The target is the molybdopterin synthase sulfur carrier subunit from an unclassified member of the Porticoccaceae.

Target sequence: MIKLLFFGRLGDFAGDVAPQIEATEGLTPALVRESLAADYPALAAELSQPQVLVSLDQRIARWDQVISDGAELAFLPPVTGG

Starting binder, a nanobody numbered sequentially along its chain: EVQLQASGGGLVQPGGSLRLSCAASGISFDFDFLSWYRQAPGKQREVVATIGSGGRKFYQDSVEGRFTISRDMAKNTVYLQMNSLKPEDTAVYFCNALDDSGDYRDYWGQGTQVTVSS

Predicted complex (target, then binder):
Amino acid sequence: MIKLLFFGRLGDFAGDVAPQIEATEGLTPALVRESLAADYPALAAELSQPQVLVSLDQRIARWDQVISDGAELAFLPPVTGG
Amino acid sequence: EVQLQASGGGLVQPGGSLRLSCAASGISFDFDFLSWYRQAPGKQREVVATIGSGGRKFYQDSVEGRFTISRDMAKNTVYLQMNSLKPEDTAVYFCNALDDSGDYRDYWGQGTQVTVSS
Repeated sequence: MIKLLFFGRLGDFAGDVAPQIEATEGLTPALVRESLAADYPALAAELSQPQVLVSLDQRIARWDQVISDGAELAFLPPVTGG
Repeated sequence: EVQLQASGGGLVQPGGSLRLSCAASGISFDFDFLSWYRQAPGKQREVVATIGSGGRKFYQDSVEGRFTISRDMAKNTVYLQMNSLKPEDTAVYFCNALDDSGDYRDYWGQGTQVTVSS
């Protein structure tokens, strides 16, 4: 299982998204975002903003990085610039 | 008016250490996220470290174990302790404070130059 966390305003869009998901071969943060789009299109749109960060076990990660079973995947809200 | 002032940059040899500070005025550091970013010449700005509400810390993989982000609420200051510096750490470092409440606004400090040179 992979733990899902949505920080800041991203949590407002997460609604009843399951807090854990099944770890599958080759799963990446980009694929998790895509898998959410059917049932959570507003969340998927927010996660597609260019400055949204992902982390795996509190290390900032690439969107194409493979997720290990038991990892914590966190989505952090984007900076916008002042 | 919110202002962020970053300092602590300089020239250091490989393996050396620096401590960056970012002091806020006009607002308390009750932000959802406080971050350090860096930008090397000709490259895109990249995140280095972030500390969120509740004190959770997030690091770019290339600095994990070498850099530590922290904050001092009494001094309204966020820090980046940089140890074991490498030439690839050379960049202008910027602090960012993100207010994820109300109007969703973030603030950037002026940059401070870090140069790691043999």

Nothing here is measured in a laboratory: the structures are predicted, and each effect is judged by how a model scores the interface.

## Mutant 1: Y104D and D106N

Together, the binder mutations Y104D and D106N are predicted to weaken binding greatly. Both lie in CDR3, where Y104 rests against target R9, P77 and P78 and hydrogen-bonds to the P78 backbone. Binder D106 touches target V79 and hydrogen-bonds to T80. The mutant cannot be placed reliably on the target, so the lost ring and altered hydrogen bonding are only possible causes. The starting sequence remains the working design.

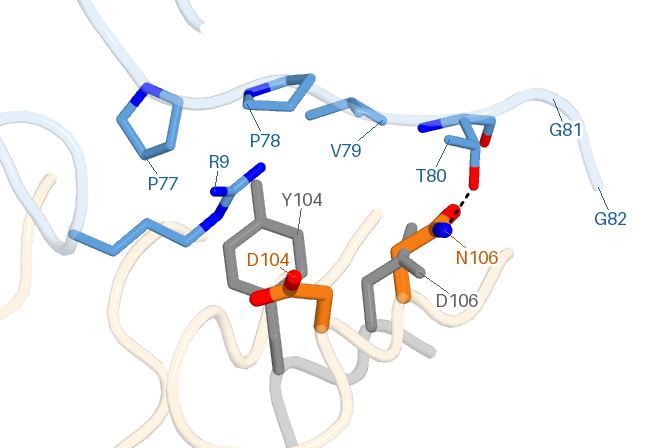
Y104D and D106N beside target R9 and P77 through G82, with old side chains gray, new ones orange and target residues blue. Dashes in these pictures mark polar contacts in a single prediction; the description keeps to bonds found in a majority of the models.

## Mutant 2: R56L and L98G

R56L with L98G is predicted to be severely damaging. In the binder's CDR2, R56 touches target F7, hydrogen-bonds to Q58 and forms a salt bridge with E72, while L98 in CDR3 meets target P77. Leucine cannot reproduce arginine's polar interactions, and glycine has no side chain to cover a proline. Either loss could matter, but there is no dependable model of the mutant complex.

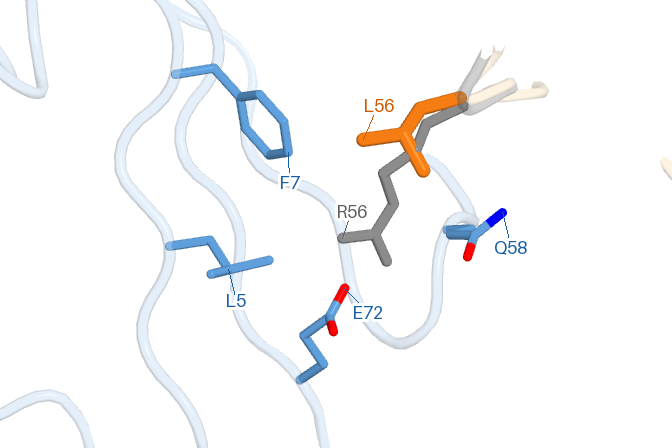
R56L, superimposed on the earlier design's pose, near target L5, F7, Q58 and E72.

## Mutant 3: S28D and Y59W

The combination of S28D and Y59W is predicted to strengthen binding. Binder Y59, in CDR2, pairs its backbone with those of target Q58 and I60. Tryptophan preserves this pairing and also lies against target Q58 and R59, although binder Y37 loses touch with target V79. Position 28, in CDR1, has no lasting contact before or after. The broader ring is thus the likelier contributor, though it is not tested alone. Both mutations enter the working design.

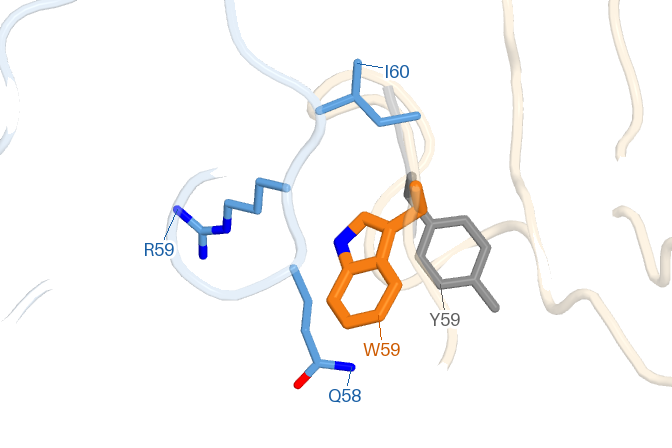
Y59W alongside target Q58, R59 and I60.

## Mutant 4: R56T and W59Y

With R56T and W59Y, the binder is inferior to the working design by the score. Threonine still touches target Q58 but cannot form the salt bridge to E72. Tyrosine gives up the packing against target Q58 and R59, and binder K57 loses its backbone hydrogen bond to Q58. CDR2 appears to loosen in several places, and the cost cannot be assigned to either mutation.

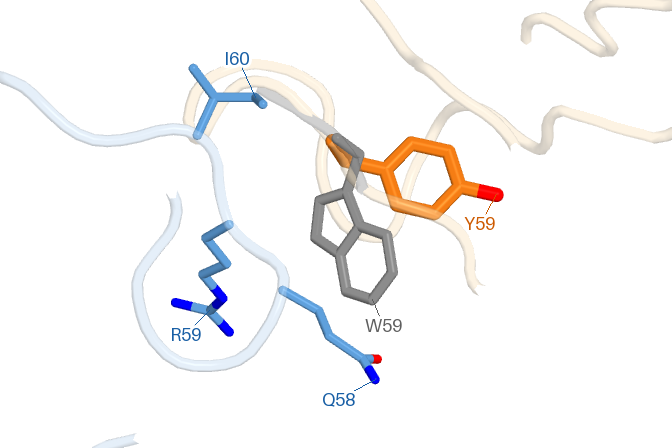
W59Y with target Q58, R59 and I60.

## Mutant 5: R56S and D106G

Binding is predicted to weaken when R56S accompanies D106G. Serine touches target F7 in place of arginine's contacts with Q58 and E72. Glycine makes a backbone hydrogen bond with target T80 but lacks aspartate's side-chain interactions with V79 and T80. Elsewhere, binder Y37 regains target V79, while binder D100 loses its contact with target G8 and its bond to the R9 backbone. The smaller residues probably surrender more than they recover.

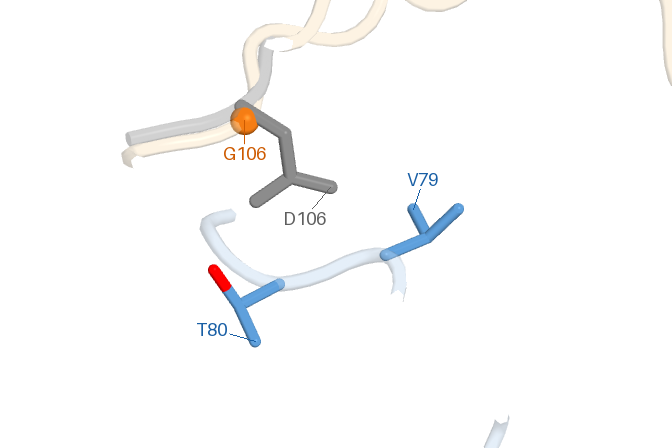
D106G next to target V79 and T80.

## Mutant 6: L34V, R56T and W59Y

The triple mutant L34V, R56T and W59Y scores as inferior to the working design. It repeats the losses of mutant 4: the salt bridge to target E72, the tryptophan packing and the backbone bond from binder K57. Neither leucine nor valine at CDR1 position 34 steadily touches the target, and the added mutation does not rescue the other two.

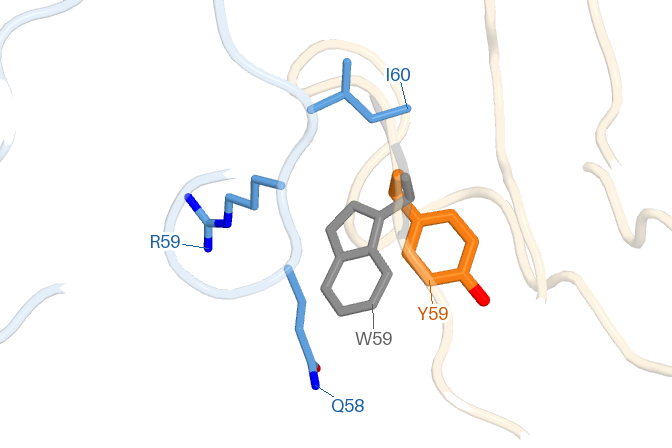
W59Y in this mutant, beside target Q58, R59 and I60.

## Mutant 7: R56K and F58Y

R56K and F58Y are jointly predicted to be damaging, although both are conservative. Lysine retains the contact with target Q58 and the salt bridge to E72. Tyrosine, like phenylalanine, sits against target F7, S55, Q58 and L76. The contacts therefore do not explain the result. One possibility is that the added hydroxyl is costly to bury on this partly hydrophobic patch.

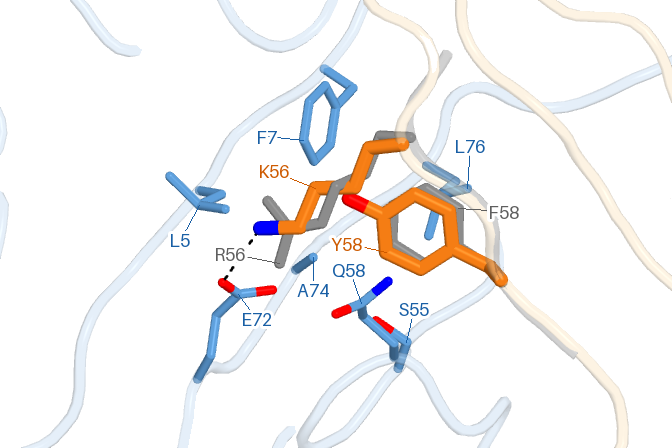
R56K and F58Y among target F7, S55, Q58, E72 and L76.

## Mutant 8: F33R, K57L and Y104P

Introducing F33R, K57L and Y104P is predicted to weaken binding sharply. Binder F33, in CDR1, covers target F7 and P77, whereas arginine reaches L53 and hydrogen-bonds to the P77 backbone. Binder P104 still touches target R9 but loses P77 and P78. Binder L57 keeps the backbone bond to target Q58, which needs no particular side chain. Removing aromatic rings from around the target's prolines plausibly outweighs gains elsewhere, including a salt bridge from binder D100 to target R9.

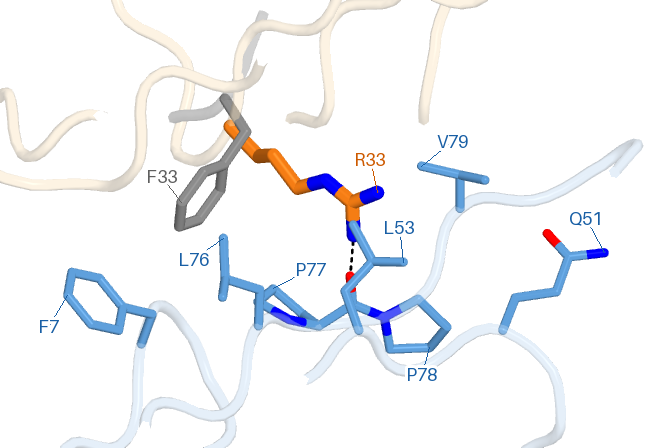
F33R near target F7, L53, L76 and P77.

## Mutant 9: F33Y, Y104Q and D106R

By the score, the mutant carrying F33Y, Y104Q and D106R is far inferior. Its placement on the target is too uncertain to reveal new contacts. Glutamine removes the ring that lies against target R9, P77 and P78, and arginine puts a long cation where a short acid hydrogen-bonds to T80. The result echoes mutant 1, which alters the same CDR3 positions, although F33Y may also contribute.

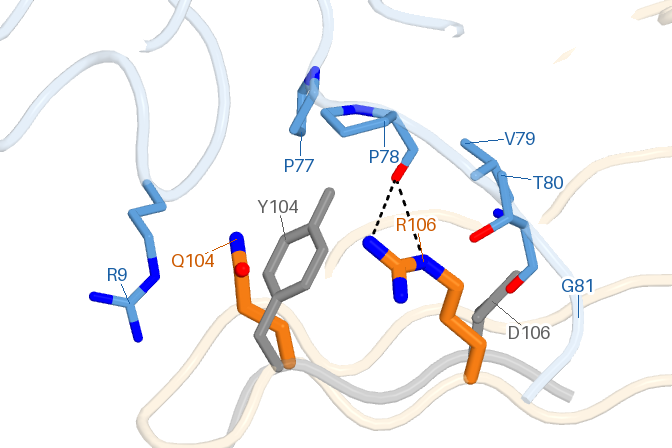
Y104Q and D106R with target R9 and P77 through G81.

## Mutant 10: F33L, K57Q and F58E

The set F33L, K57Q and F58E is predicted to be highly damaging, and no trustworthy bound arrangement emerges. In the working design, binder F33 and F58 both meet target F7, and binder K57 bonds through its backbone to target Q58. Shrinking one phenylalanine and replacing the other with a charge probably spoils this hydrophobic cluster, since a carboxylate is costly to remove from water.

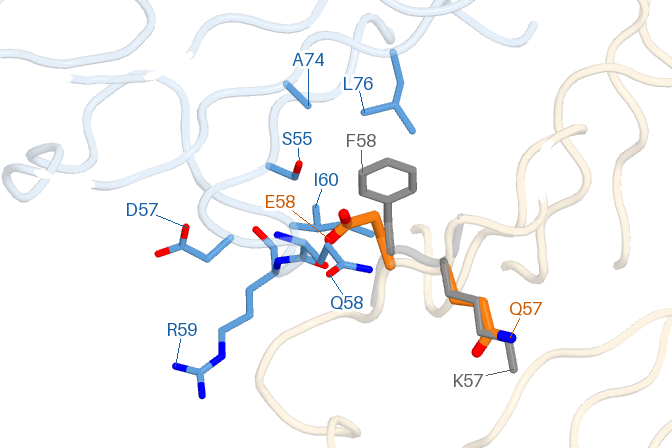
K57Q and F58E, overlaid on the earlier design's pose, near target S55, Q58, R59 and L76.

## Mutant 11: T50V and L98I

T50V paired with L98I is predicted to be advantageous. Isoleucine keeps leucine's contact with target P77 and also reaches V79, suggesting that its branching suits this nonpolar stretch. In CDR2, binder T50 touches target L76, but valine has no steady partner. Binder D100 also loses contact with target G8. The benefit might come from the new packing or from an effect of valine within the nanobody. The working design takes on both mutations.

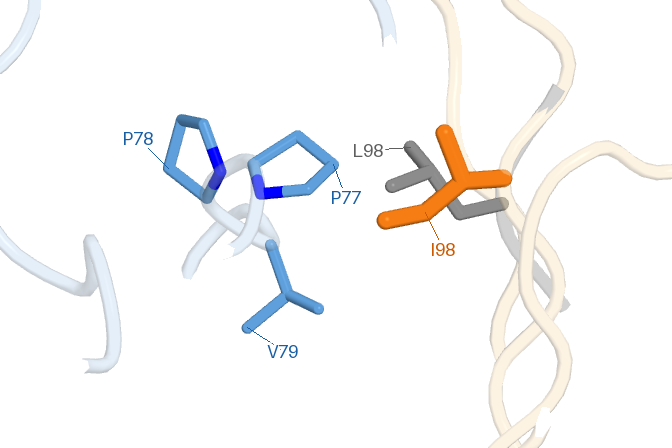
L98I beside target P77, P78 and V79.

## Mutant 12: F58Y, Y104E and D106L

A large weakening of binding is predicted for F58Y, Y104E and D106L. In the working design, binder F58 occupies the patch around target F7 and L76, and binder Y104 now touches only target R9. Leucine's side chain cannot replace the hydrogen bonding from binder D106 to target T80. Without a reliable mutant complex the cause stays open, but all three positions also feature in earlier inferior mutants.

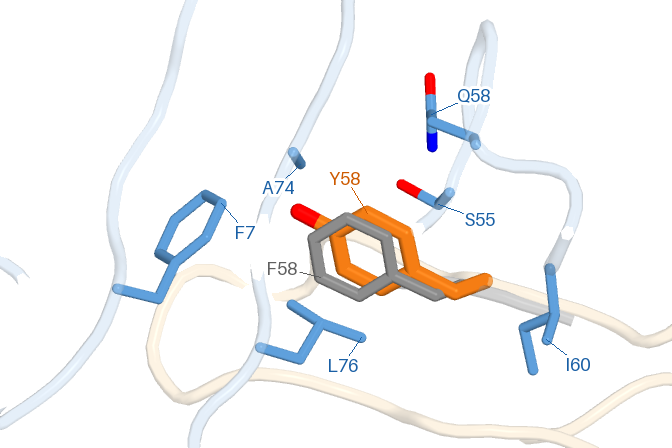
F58Y amid target F7, S55, Q58, I60, A74 and L76.

## Mutant 13: F31E and W59Y

F31E with W59Y is far inferior by the score. Tyrosine again loses the packing against target Q58 and R59, and the backbone bond from binder K57 again disappears. This time binder R56 is unchanged, which supports a role for tryptophan. CDR1 position 31 has no persistent target contact as either residue, so the contacts do not fully explain so large a drop. Glutamate may disturb the loop itself.

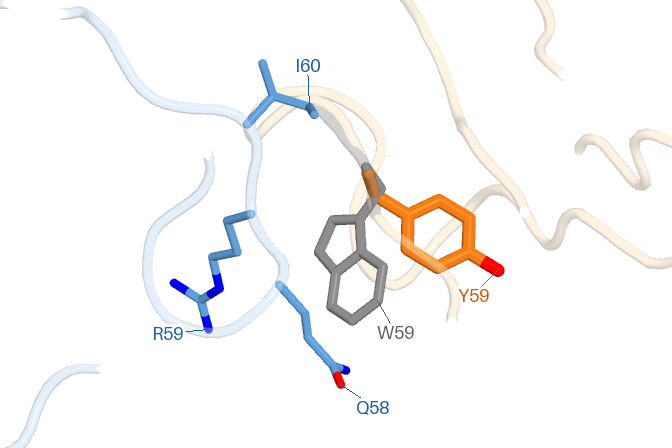
W59Y and the target segment Q58, R59 and I60.

## Mutant 14: F33Y, F58V and D106Y

Combining F33Y, F58V and D106Y is predicted to be very damaging. Binder Y33 keeps target F7 and P77 and adds L76, while binder V58 retains phenylalanine's neighbors and adds target R59 and I60. Binder Y106 touches target V79 and bonds to the P78 backbone, but abandons T80. Touching more residues need not mean a better fit: losing the bonds to target T80 and the ring at binder position 58 may count for more.

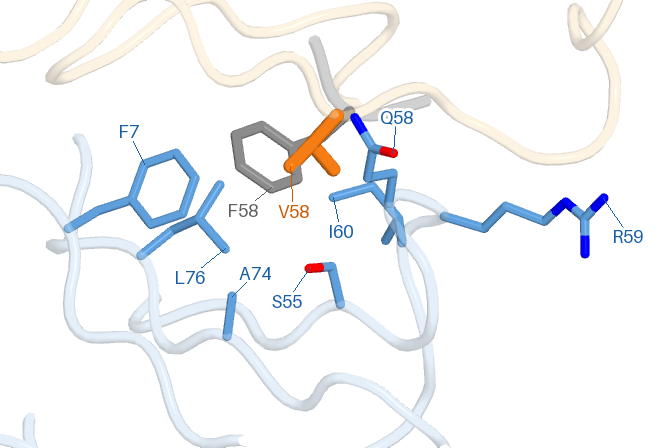
F58V with target F7, S55, Q58, R59, I60 and L76.

## Mutant 15: D32V, G52V and I98L

With D32V, G52V and I98L, the binder is superior by the score. In CDR2, V52 reaches target F7 where glycine has no steady contact, plausibly extending the hydrophobic cluster. Binder position 32 has no regular partner either way, and the restored L98 keeps target P77 but releases V79. Elsewhere, binder F33 gains target G8, and framework R45 bonds to the target's T80 backbone and touches G81. All three mutations pass into the working design, their separate contributions unresolved.

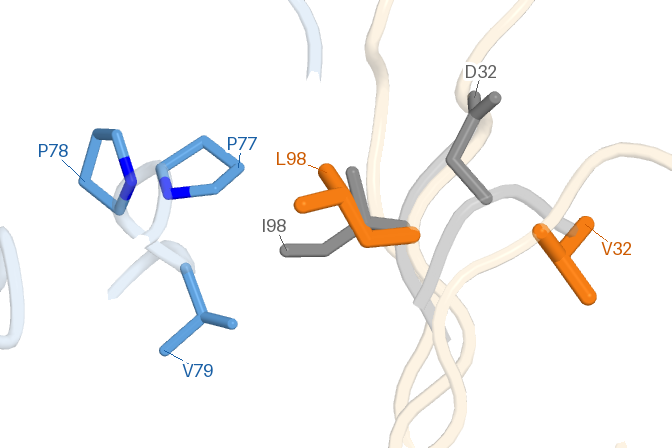
D32V and I98L shown with target P77, P78 and V79.

## Mutant 16: V50T, R56Y and W59Y

V50T, R56Y and W59Y together are predicted to weaken binding substantially. Binder position 50 only grazes the target, at L53 before and L76 afterward. Binder Y56 spreads across target L5, F7, Q58 and E72, replacing the salt bridge with a hydrogen bond. Binder Y59 lacks tryptophan's packing, and framework W108 loses its bond to the target's T80 backbone. The wider reach at position 56 apparently fails to offset these changes.

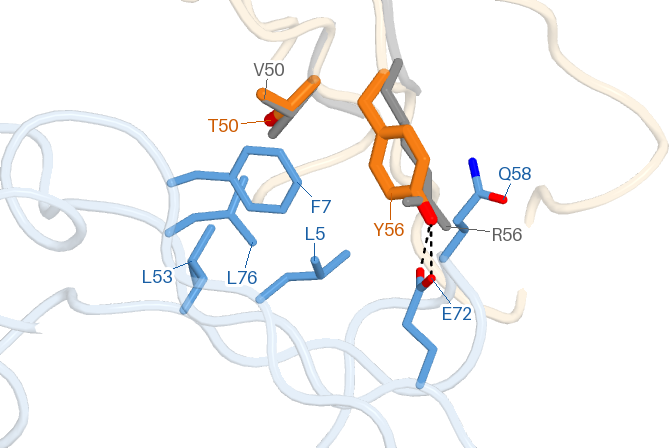
V50T and R56Y near target L5, F7, L53, Q58, E72 and L76.

## Mutant 17: V52T and R56T

The pair V52T and R56T is predicted to be tolerated, scoring about level with the working design, which is retained. Binder T52, similar in shape to valine, still touches target F7. Binder T56 also meets F7, giving up target Q58 and the salt bridge to E72. That bridge therefore seems dispensable in this setting, which hints that W59Y contributes to the losses in mutants 4 and 6.

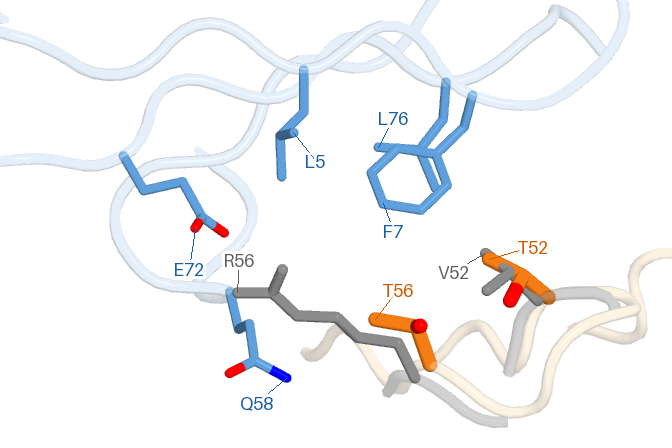
V52T and R56T around target F7, Q58 and E72.

## Mutant 18: F33G and V52L

The prediction for F33G with V52L is much weaker binding. Leucine maintains the contact with target F7, but glycine loses phenylalanine's hold on F7, G8 and P77. Binder R45 also disengages from target T80 and G81, and binder Y104 exchanges a hydrogen bond to target D12 for contact with P78. The missing ring is the more evident cause, although the bulkier leucine could also shift the fit.

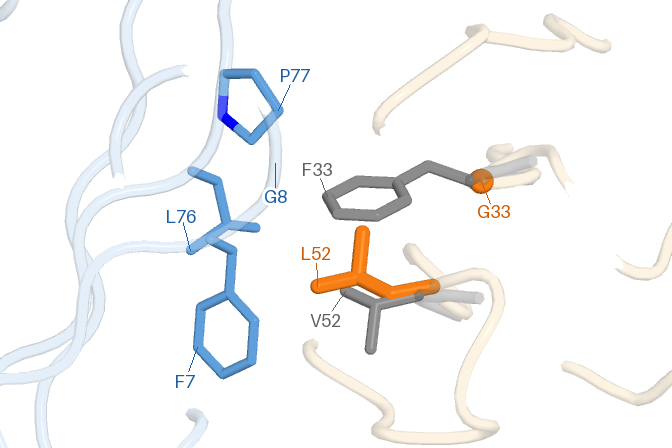
F33G and V52L beside target F7, G8, L76 and P77.

## Mutant 19: R56F, W59E and Y104E

The mutant bearing R56F, W59E and Y104E scores as far inferior. Phenylalanine touches target F7 instead of Q58 and E72. Binder E59 preserves the backbone pairing but loses the packing against target Q58 and R59. Binder E104 gains a salt bridge to target R9 while losing the bond to D12. A complementary charge, it seems, does not compensate for the aromatic surfaces and other interactions removed here.

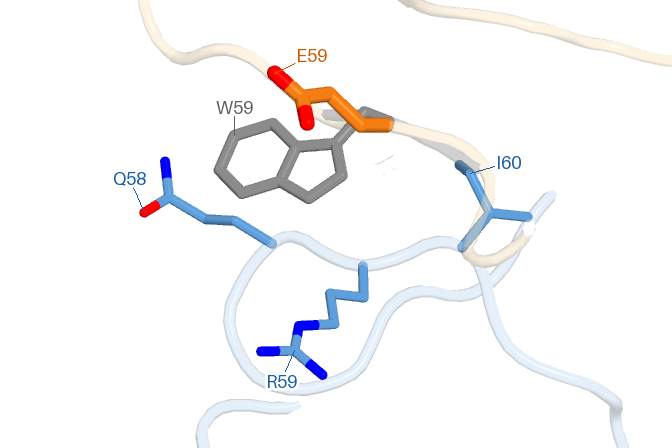
W59E next to target Q58, R59 and I60.

## The resulting design

The best design is mutant 15, which is predicted to bind far more strongly than the starting nanobody. It carries S28D, D32V, T50V, G52V and Y59W, with position 98 returned to leucine.

Final sequence: EVQLQASGGGLVQPGGSLRLSCAASGIDFDFVFLSWYRQAPGKQREVVAVIVSGGRKFWQDSVEGRFTISRDMAKNTVYLQMNSLKPEDTAVYFCNALDDSGDYRDYWGQGTQVTVSS

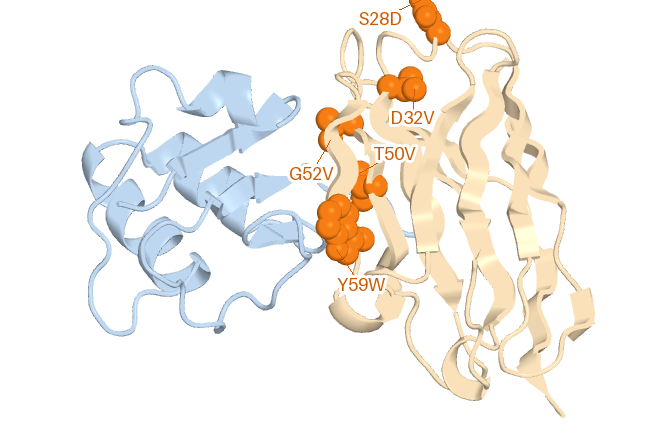
The whole final complex, with the target pale blue, the binder pale orange and side chains that differ from the start as orange spheres.

## What the target wants from a binder

The predictions favor hydrophobic cover over target F7, L76 and P77. Phenylalanines at binder positions 33 and 58 supply much of it, joined by a compact branched residue at 52 (valine, or threonine alongside T56) and leucine or isoleucine at 98.

Along target Q58 to I60, they favor backbone pairing with CDR2 and tryptophan at binder position 59. Every mutant that removes this tryptophan scores lower, though each also carries other mutations. Binder D61 and E64 form salt bridges with target R59, but their importance is untested. Binder R56 complements target E72, yet appears replaceable in at least one setting.

At the target's C-terminal tail, the favored designs keep binder D106 for hydrogen bonding to T80, while binder Y37, N96 and W108 surround target V79. They also keep binder Y104 against target R9.

The predictions disfavor combinations that replace the binder's interface aromatics with charged or small residues, or that remove D106. Even F58Y appears only in inferior mutants. Since all these mutations are tested in groups, the safest reading is to preserve the aromatic contacts and hydrogen bonds together, and to add modest nonpolar bulk at their edges.